# A minibinder for an 8-oxo-dGTP diphosphatase

This site posed a mixed chemical problem: a binder had to cover aliphatic and aromatic side chains, mostly on strands and loops, while accommodating the arginines and glutamates around them. The target was 8-oxo-dGTP diphosphatase from an Acidobacteriota bacterium. All structures and binding effects here were computed, and would need confirming by experiment.

Target sequence: MSIRSVARARRVAVAIIEREGKILIARRGAGRAFAGLWELPGGRCRDGEGFAECALREVAEETGLQVRVEAPAAIVRHRYPDFAVEIHAFFCTALAGEAKPLASDCLQWVTWDELEHYRFPAANQELFAQARRRRAPIKRSRPSRDRRAR

Starting binder: SDAEERHRQLFESLQFVMIYDLDGADDNVDELVGIFEEILRIAQQLVTPAQQPFLERMRREFEEAVERYRGDPAALKKRLQGLAAQISEFLQQ

Co-folded model of the target and the binder:
């Protein structure tokens, strides 16, 4: 049986679901790998499933939310001797409904600054770093400095 | 260093994906074993001399788990969950 390199790819999609300056995070429940660790909603892509499609499906399954994918937030790719890893994160907005912990032991809406108080898989640091760089900068009015008069 | 940073990124990304593989109902245990072998190989590039005995113990326990739970994917997955958590916690101090 031949195994194509695509069949050995590990593809994962996660969602950064934003609402009023906060993002949704979930805590892994007892009996699962890394119980008690926090994560973004998401999971392994099915064969033939696109990353954004996967993120939408996993969010619905895990939280009951319907969301719109707004933009890519992060991409991490690595190649190993016998397989590849590809992880995509997306900025999403909730369209309707309240989040329910359908696959986790609890959910929280937290600000970006509050993320440092939660333990995530180590790889989330790179995902969050890329996402922070891709967020629209907070627009701040600077004091007017009219240099034309000089 | 660049090499150390690259190994750390490889380790972290592989562990991240393995978390989801351990969640799946239809896991291929040969693929999980292969992922874990790669985790151990990369971890070898990250440990200090003081950490070397820990990594050697984890490698031995991994090999024992694969033999002991041959033919029992659920038991092997549970054991690999425990080993992965130990390796992650130890390398993060």
């Amino acid at each position: 049986m031949s195994i194509r390199s695509v069949a050995r790819a590990r593809r994962v999609a996660v969602a950064i679901i934003e609402r009023e300056g906060k993002i949704l995070i979930a805590r892994r429940g007892a009996g699962r790998a890394f119980a008690g660790l926090w994560e973004l909603p998401g999971g392994r892509c099915r064969d033939g499933e696109g990353f954004a499609e996967c993120a939408l499906r996993e969010v619905a399954e895990e939280t009951g939310l319907q969301v719109r994918v707004e933009a890519p937030a992060a991409i991490v790719r690595h190649r190993y001797p016998d397989f590849a890893v590809e992880i995509h994160a997306f900025f999403c907005t909730a369209l309707a409904g309240e989040a329910k912990p359908l696959a986790s032991d609890c959910l929280q809406w937290v600000t970006w600054d509050e993320l440092e108080h939660y333990r995530f898989p180590a790889a989330n640091q790179e995902l969050f770093a890329q996402a922070r760089r891709r967020r629209a900068p907070i627009k701040r009015s600077r004091p007017s400095r009219d240099r034309r008069a000089r | 260093s660049d090499a150390e940073e690259r190994h750390r990124q490889l380790f972290e990304s592989l562990q991240f994906v393995m978390i989801y593989d351990l969640d799946g109902a239809d896991d291929n245990v040969d693929e999980l074993v292969g992922i874990f072998e790669e985790i151990l190989r990369i971890a070898q590039q990250l440990v200090t001399p003081a950490q070397q005995p820990f990594l050697e113990r984890m490698r031995r326990e991994f090999e024992e788990a694969v033999e002991r739970y041959r033919g029992d994917p659920a038991a092997l997955k549970k054991r690999l969950q425990g080993l992965a958590a130990q390796i992650s916690e130890f390398l993060q101090q």

The starting binder, a 93-residue helical protein and the first running best, met the target mainly through helix 1. Every change refers to a binder position.

## I19V+E38D

Once the I19V+E38D variant was considered, binding was expected to fall far below the starting design's. Ile19, on helix 1, had rested against target Phe34 and Pro121, and Glu38, on helix 2, against target Tyr80 and Pro81. Both replacements were shorter and may have lacked reach, but the complex could not be placed reliably, and neither change could be singled out.

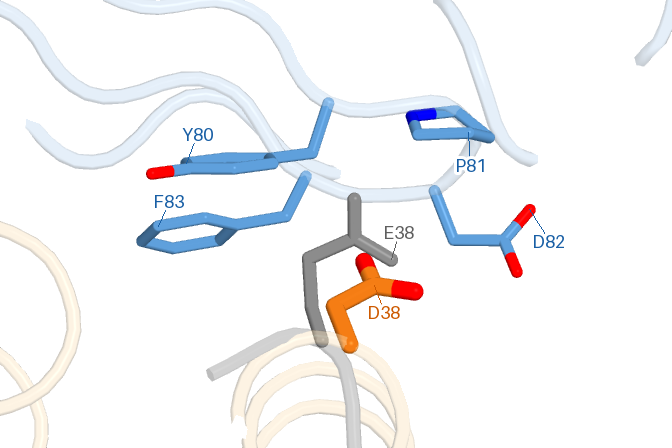
E38D near target Tyr80, Pro81, Asp82 and Phe83, with the old side chain gray, the new one orange and target residues blue. These views use one predicted model apiece and draw its polar contacts as dashes; only those that persist from model to model count as bonds in the text.

## D21P

With D21P, predicted binding came out far weaker than for the running best. Asp21 had formed salt bridges from helix 1 to target Arg10 and Arg44. Proline lacks both the charge and the backbone NH that a helix uses, which could explain why no dependable binding arrangement emerged.

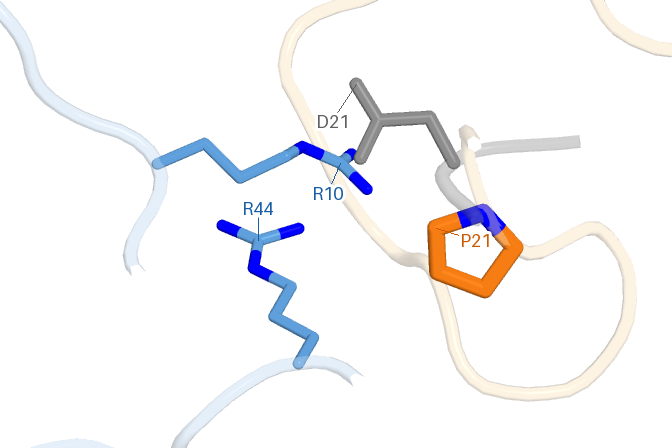
D21P beside target Arg10 and Arg44.

## F16W+G24Q

Should the binder carry F16W+G24Q, the prediction was that its affinity would rise, and this design became the running best. On helix 1, Phe16 had touched target Ile87, Pro121, Ala123 and Leu127. As the binder shifted, Trp16 kept Ile87 and Ala123, added Val12, Tyr80, Phe83 and Val85, and hydrogen-bonded to Tyr80.

Gly24 had made no lasting contact. Gln24 lay against target Gly43 and hydrogen-bonded to Glu62 and the backbone of Gly42 and Arg44. An amide, both donor and acceptor, suits such exposed backbone. This design alone could not divide the credit.

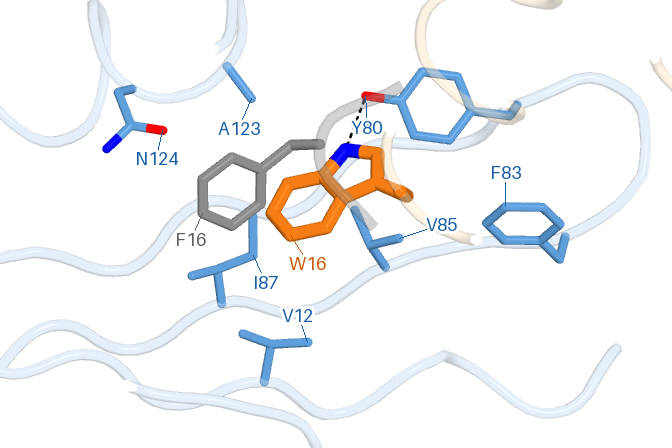
F16W among target Val12, Tyr80, Phe83, Val85, Ile87, Ala123 and Asn124.

## D21E

The D21E mutant was classed as affinity-enhancing in the predictions and became the running best, retaining Trp16 and Gln24. Glu21 kept the salt bridges to target Arg10 and Arg44. That Arg44 also gained a backbone hydrogen bond with binder Gln24 and a salt bridge with binder Glu31. The extra methylene may have let these neighbours settle around the arginine.

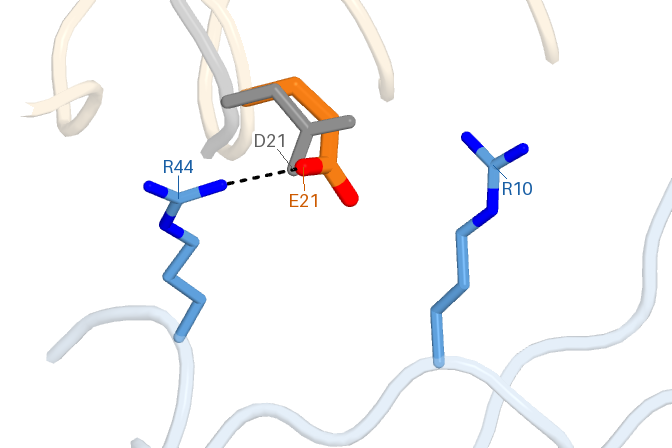
D21E beside target Arg10 and Arg44.

## L10K+E21K

For the L10K+E21K variant, binding was expected to decrease sharply from the running best. On helix 1, Lys10 lost the contact that leucine had made with target Pro81. Lys21 gave up the salt bridges, instead making a backbone hydrogen bond with target Arg10 and lying against Tyr80 and Phe83 as the binder moved. Repulsion from the arginines was a plausible cause, though the changes were not separated.

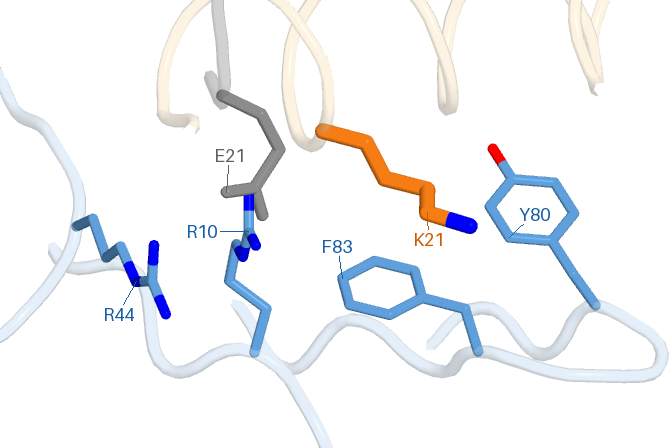
E21K with target Arg10, Arg44, Tyr80 and Phe83.

## W16F+E21D

With W16F+E21D, computed binding came out about equal to the running best, which stayed in place. Phe16 kept target Val12, Phe83 and Val85, trading Ile87 and Ala123 for Arg10. Asp21 retained its salt bridges, although target Arg44 lost its bonds to the binder's Glu31 and Gln24 backbone.

This design differed from the start only by G24Q, pointing to glutamine as the main source of improvement and casting some doubt on glutamate's advantage at 21.

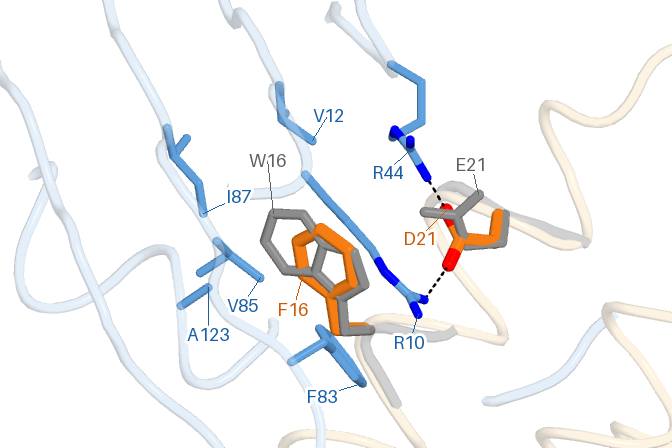
W16F+E21D with target Arg10, Val12, Arg44, Phe83, Val85, Ile87 and Ala123.

## I19L+S88H

If the binder carried I19L+S88H, its affinity was predicted to fall, so the pair was dropped. Leu19 kept isoleucine's contacts with target Arg28, Phe34 and Pro121, and added Leu37. On helix 4, His88 touched target Phe34 as serine had, while binder Gln92 lost that ring. Crowding around Phe34 was possible, but the contacts offered no clear explanation.

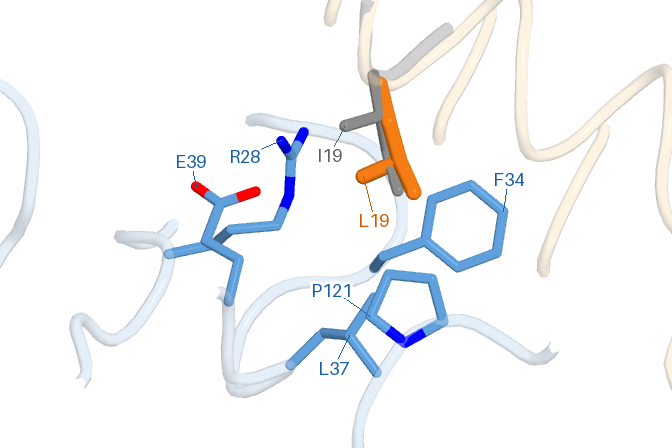
I19L among target Arg28, Phe34, Leu37, Glu39 and Pro121.

## Y20M

Y20M was classed as reducing predicted affinity relative to the running best. On helix 1, Tyr20 had combined packing against target Val12 with a hydrogen bond to Asn124. Methionine kept only the packing, suggesting that the hydroxyl mattered. Hydrogen bonds from binder Gln9 to target His78, and between the Gln24 backbone and target Arg44, also disappeared.

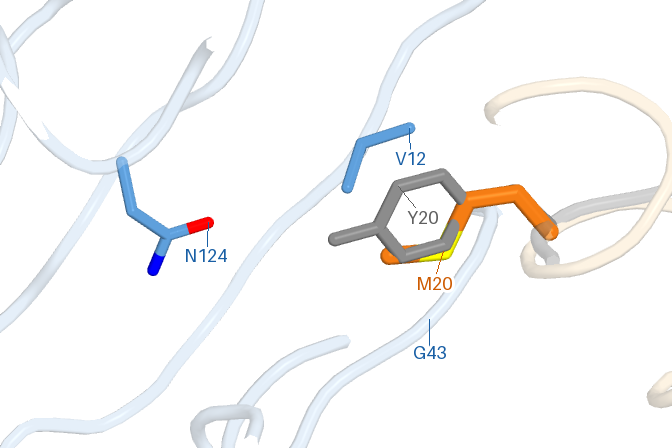
Y20M near target Val12, Gly43 and Asn124.

## S13E

Once S13E was introduced, binding was expected to drop far below the running best. Ser13, on helix 1, had fitted against target Tyr80 and Phe83. Glutamate kept Tyr80 and hydrogen-bonded to His78, but lost Phe83, while binder Gln9 and Leu10 lost their contacts. A longer, charged side chain probably fitted poorly beside these rings, despite its new bond.

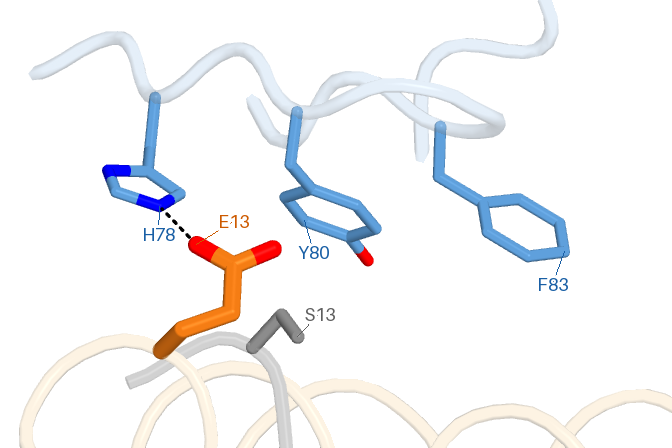
S13E beside target His78, Tyr80 and Phe83.

## W16F

With W16F alone, modelled binding came out about level with the running best, and tryptophan was retained. Phenylalanine again exchanged target Ile87 and Ala123 for Arg10 while holding Val12, Phe83 and Val85. Either aromatic ring apparently covered enough of this hydrophobic strand surface.

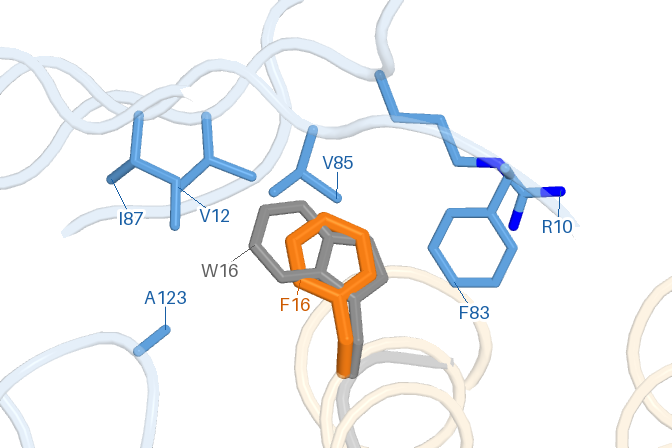
W16F among target Arg10, Val12, Phe83, Val85, Ile87 and Ala123.

## D23W

Should the binder carry D23W, the forecast was a steep fall in affinity from the running best. Asp23, on helix 1, had formed salt bridges with target Arg28 and Arg32. Tryptophan merely lay against Arg32 and Ala33, and binder Trp16 lost target Ile87. Added bulk seemed a poor substitute for charge pairing.

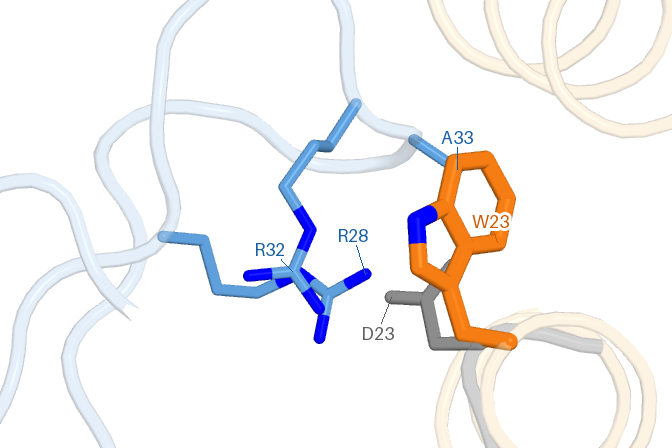
D23W near target Arg28, Arg32 and Ala33.

## L10N

The L10N mutant was classed as roughly neutral for predicted affinity, leaving the running best unchanged. Leucine had leaned on target Pro81, whereas asparagine only grazed it. Close hydrophobic contact there therefore appeared dispensable.

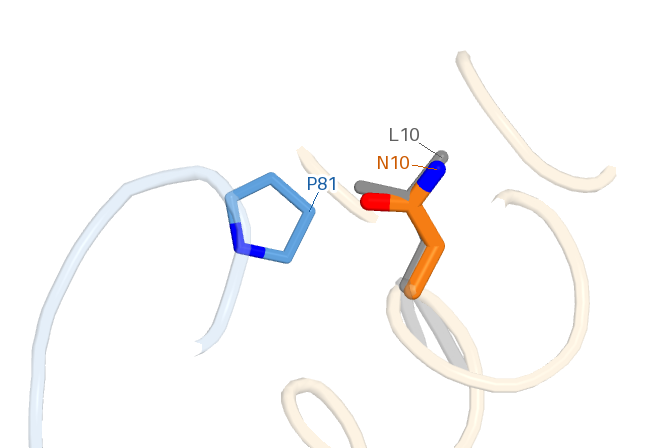
L10N beside target Pro81.

## M18Q+A84K

For M18Q+A84K, binding was expected to decrease greatly against the running best. Met18, on helix 1, had covered target Ala33 and Phe34, but glutamine kept only Phe34. On helix 4, Ala84 had brushed target Ala33, and lysine brushed Phe34 instead. Binder Asp23 also lost its salt bridge to target Arg32. Either added polarity at 18 or positive charge near the arginines could have been responsible.

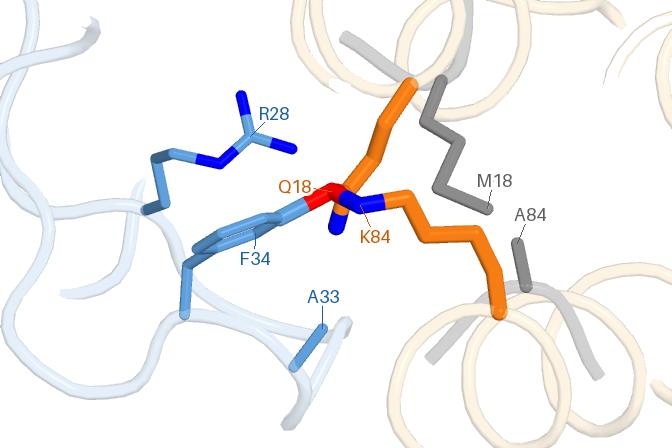
M18Q+A84K near target Arg28, Ala33 and Phe34.

## L10A

With L10A, predicted binding came out weaker than for the running best. Alanine lost target Pro81, binder Gln9 lost target His78 and Pro81, and binder Glu12 lost target Tyr80. Since asparagine had been tolerated, side-chain size may have mattered more than hydrophobicity in seating this end of helix 1.

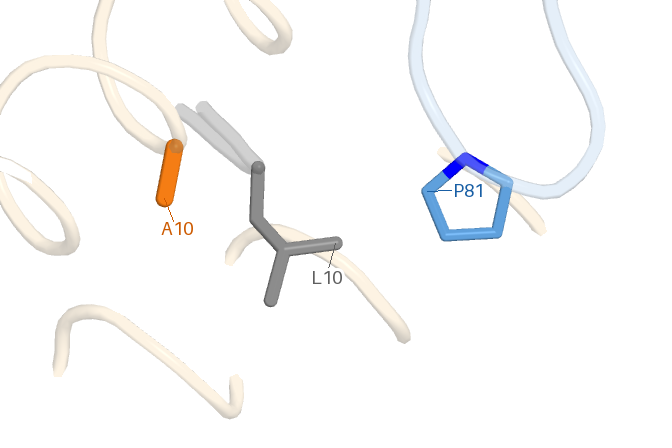
L10A beside target Pro81.

## Q9Y+E12A

If the binder carried Q9Y+E12A, its affinity was predicted to decline, and the running best stood. On helix 1, Gln9 had hydrogen-bonded to target His78 and touched Pro81. Tyrosine instead lay against His78 and Tyr80 and bonded to the Arg79 backbone. Glu12 had contacted target Tyr80 and Ala122, but alanine only skimmed Ala122. Binder Trp16 also lost target Val12, so the new contacts may have come at the expense of the helix's fit. Neither change was tested alone.

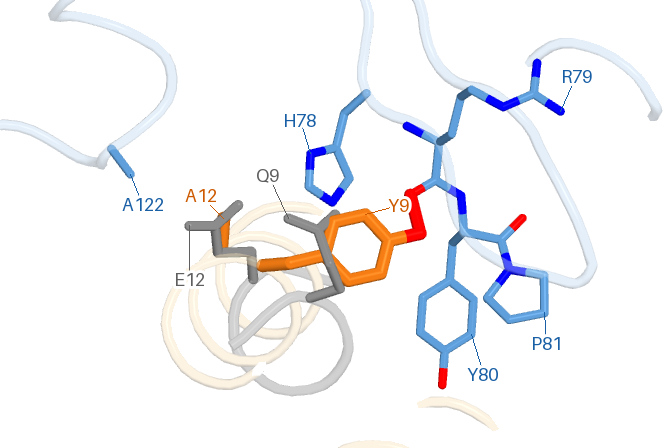
Q9Y+E12A with target His78, Arg79, Tyr80, Pro81 and Ala122.

## The overall best design

The best design carried F16W+D21E+G24Q. It was predicted to bind far better than the start, with a confidently modelled interface.

Final binder: SDAEERHRQLFESLQWVMIYELDQADDNVDELVGIFEEILRIAQQLVTPAQQPFLERMRREFEEAVERYRGDPAALKKRLQGLAAQISEFLQQ

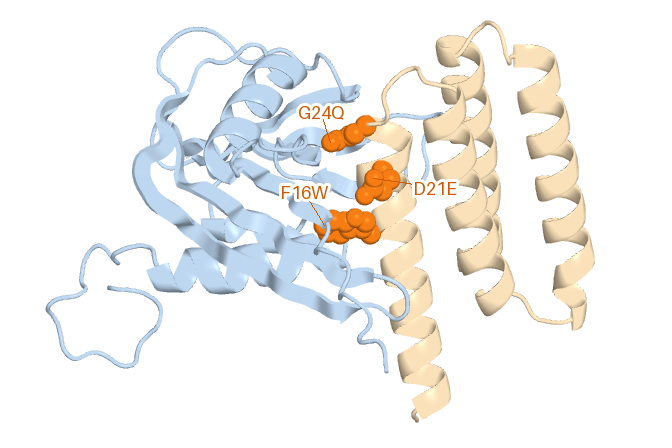
The final complex, with the target pale blue, the binder pale orange and side chains differing from the start as orange spheres.

## What this target wants from a binder

The predictions favored an interface carried by helix 1. Its best-supported features were glutamine at 24 against the target's Gly42 to Arg44 backbone, an acid at 21 facing Arg10 and Arg44, and aspartate at 23 facing Arg28 and Arg32. Glutamate had an uncertain edge at 21.

They also favored tryptophan or phenylalanine at 16 over the hydrophobic strands, tyrosine at 20 reaching target Asn124, a small serine at 13, and leucine or asparagine at 10. Paired changes gave weaker support for keeping Met18 and Ile19 against target Phe34, along with binder Gln9 and Glu12.

The predictions argued against proline at 21, tryptophan at 23, glutamate at 13, methionine at 20, alanine at 10 and, less certainly, lysine near the target's arginines.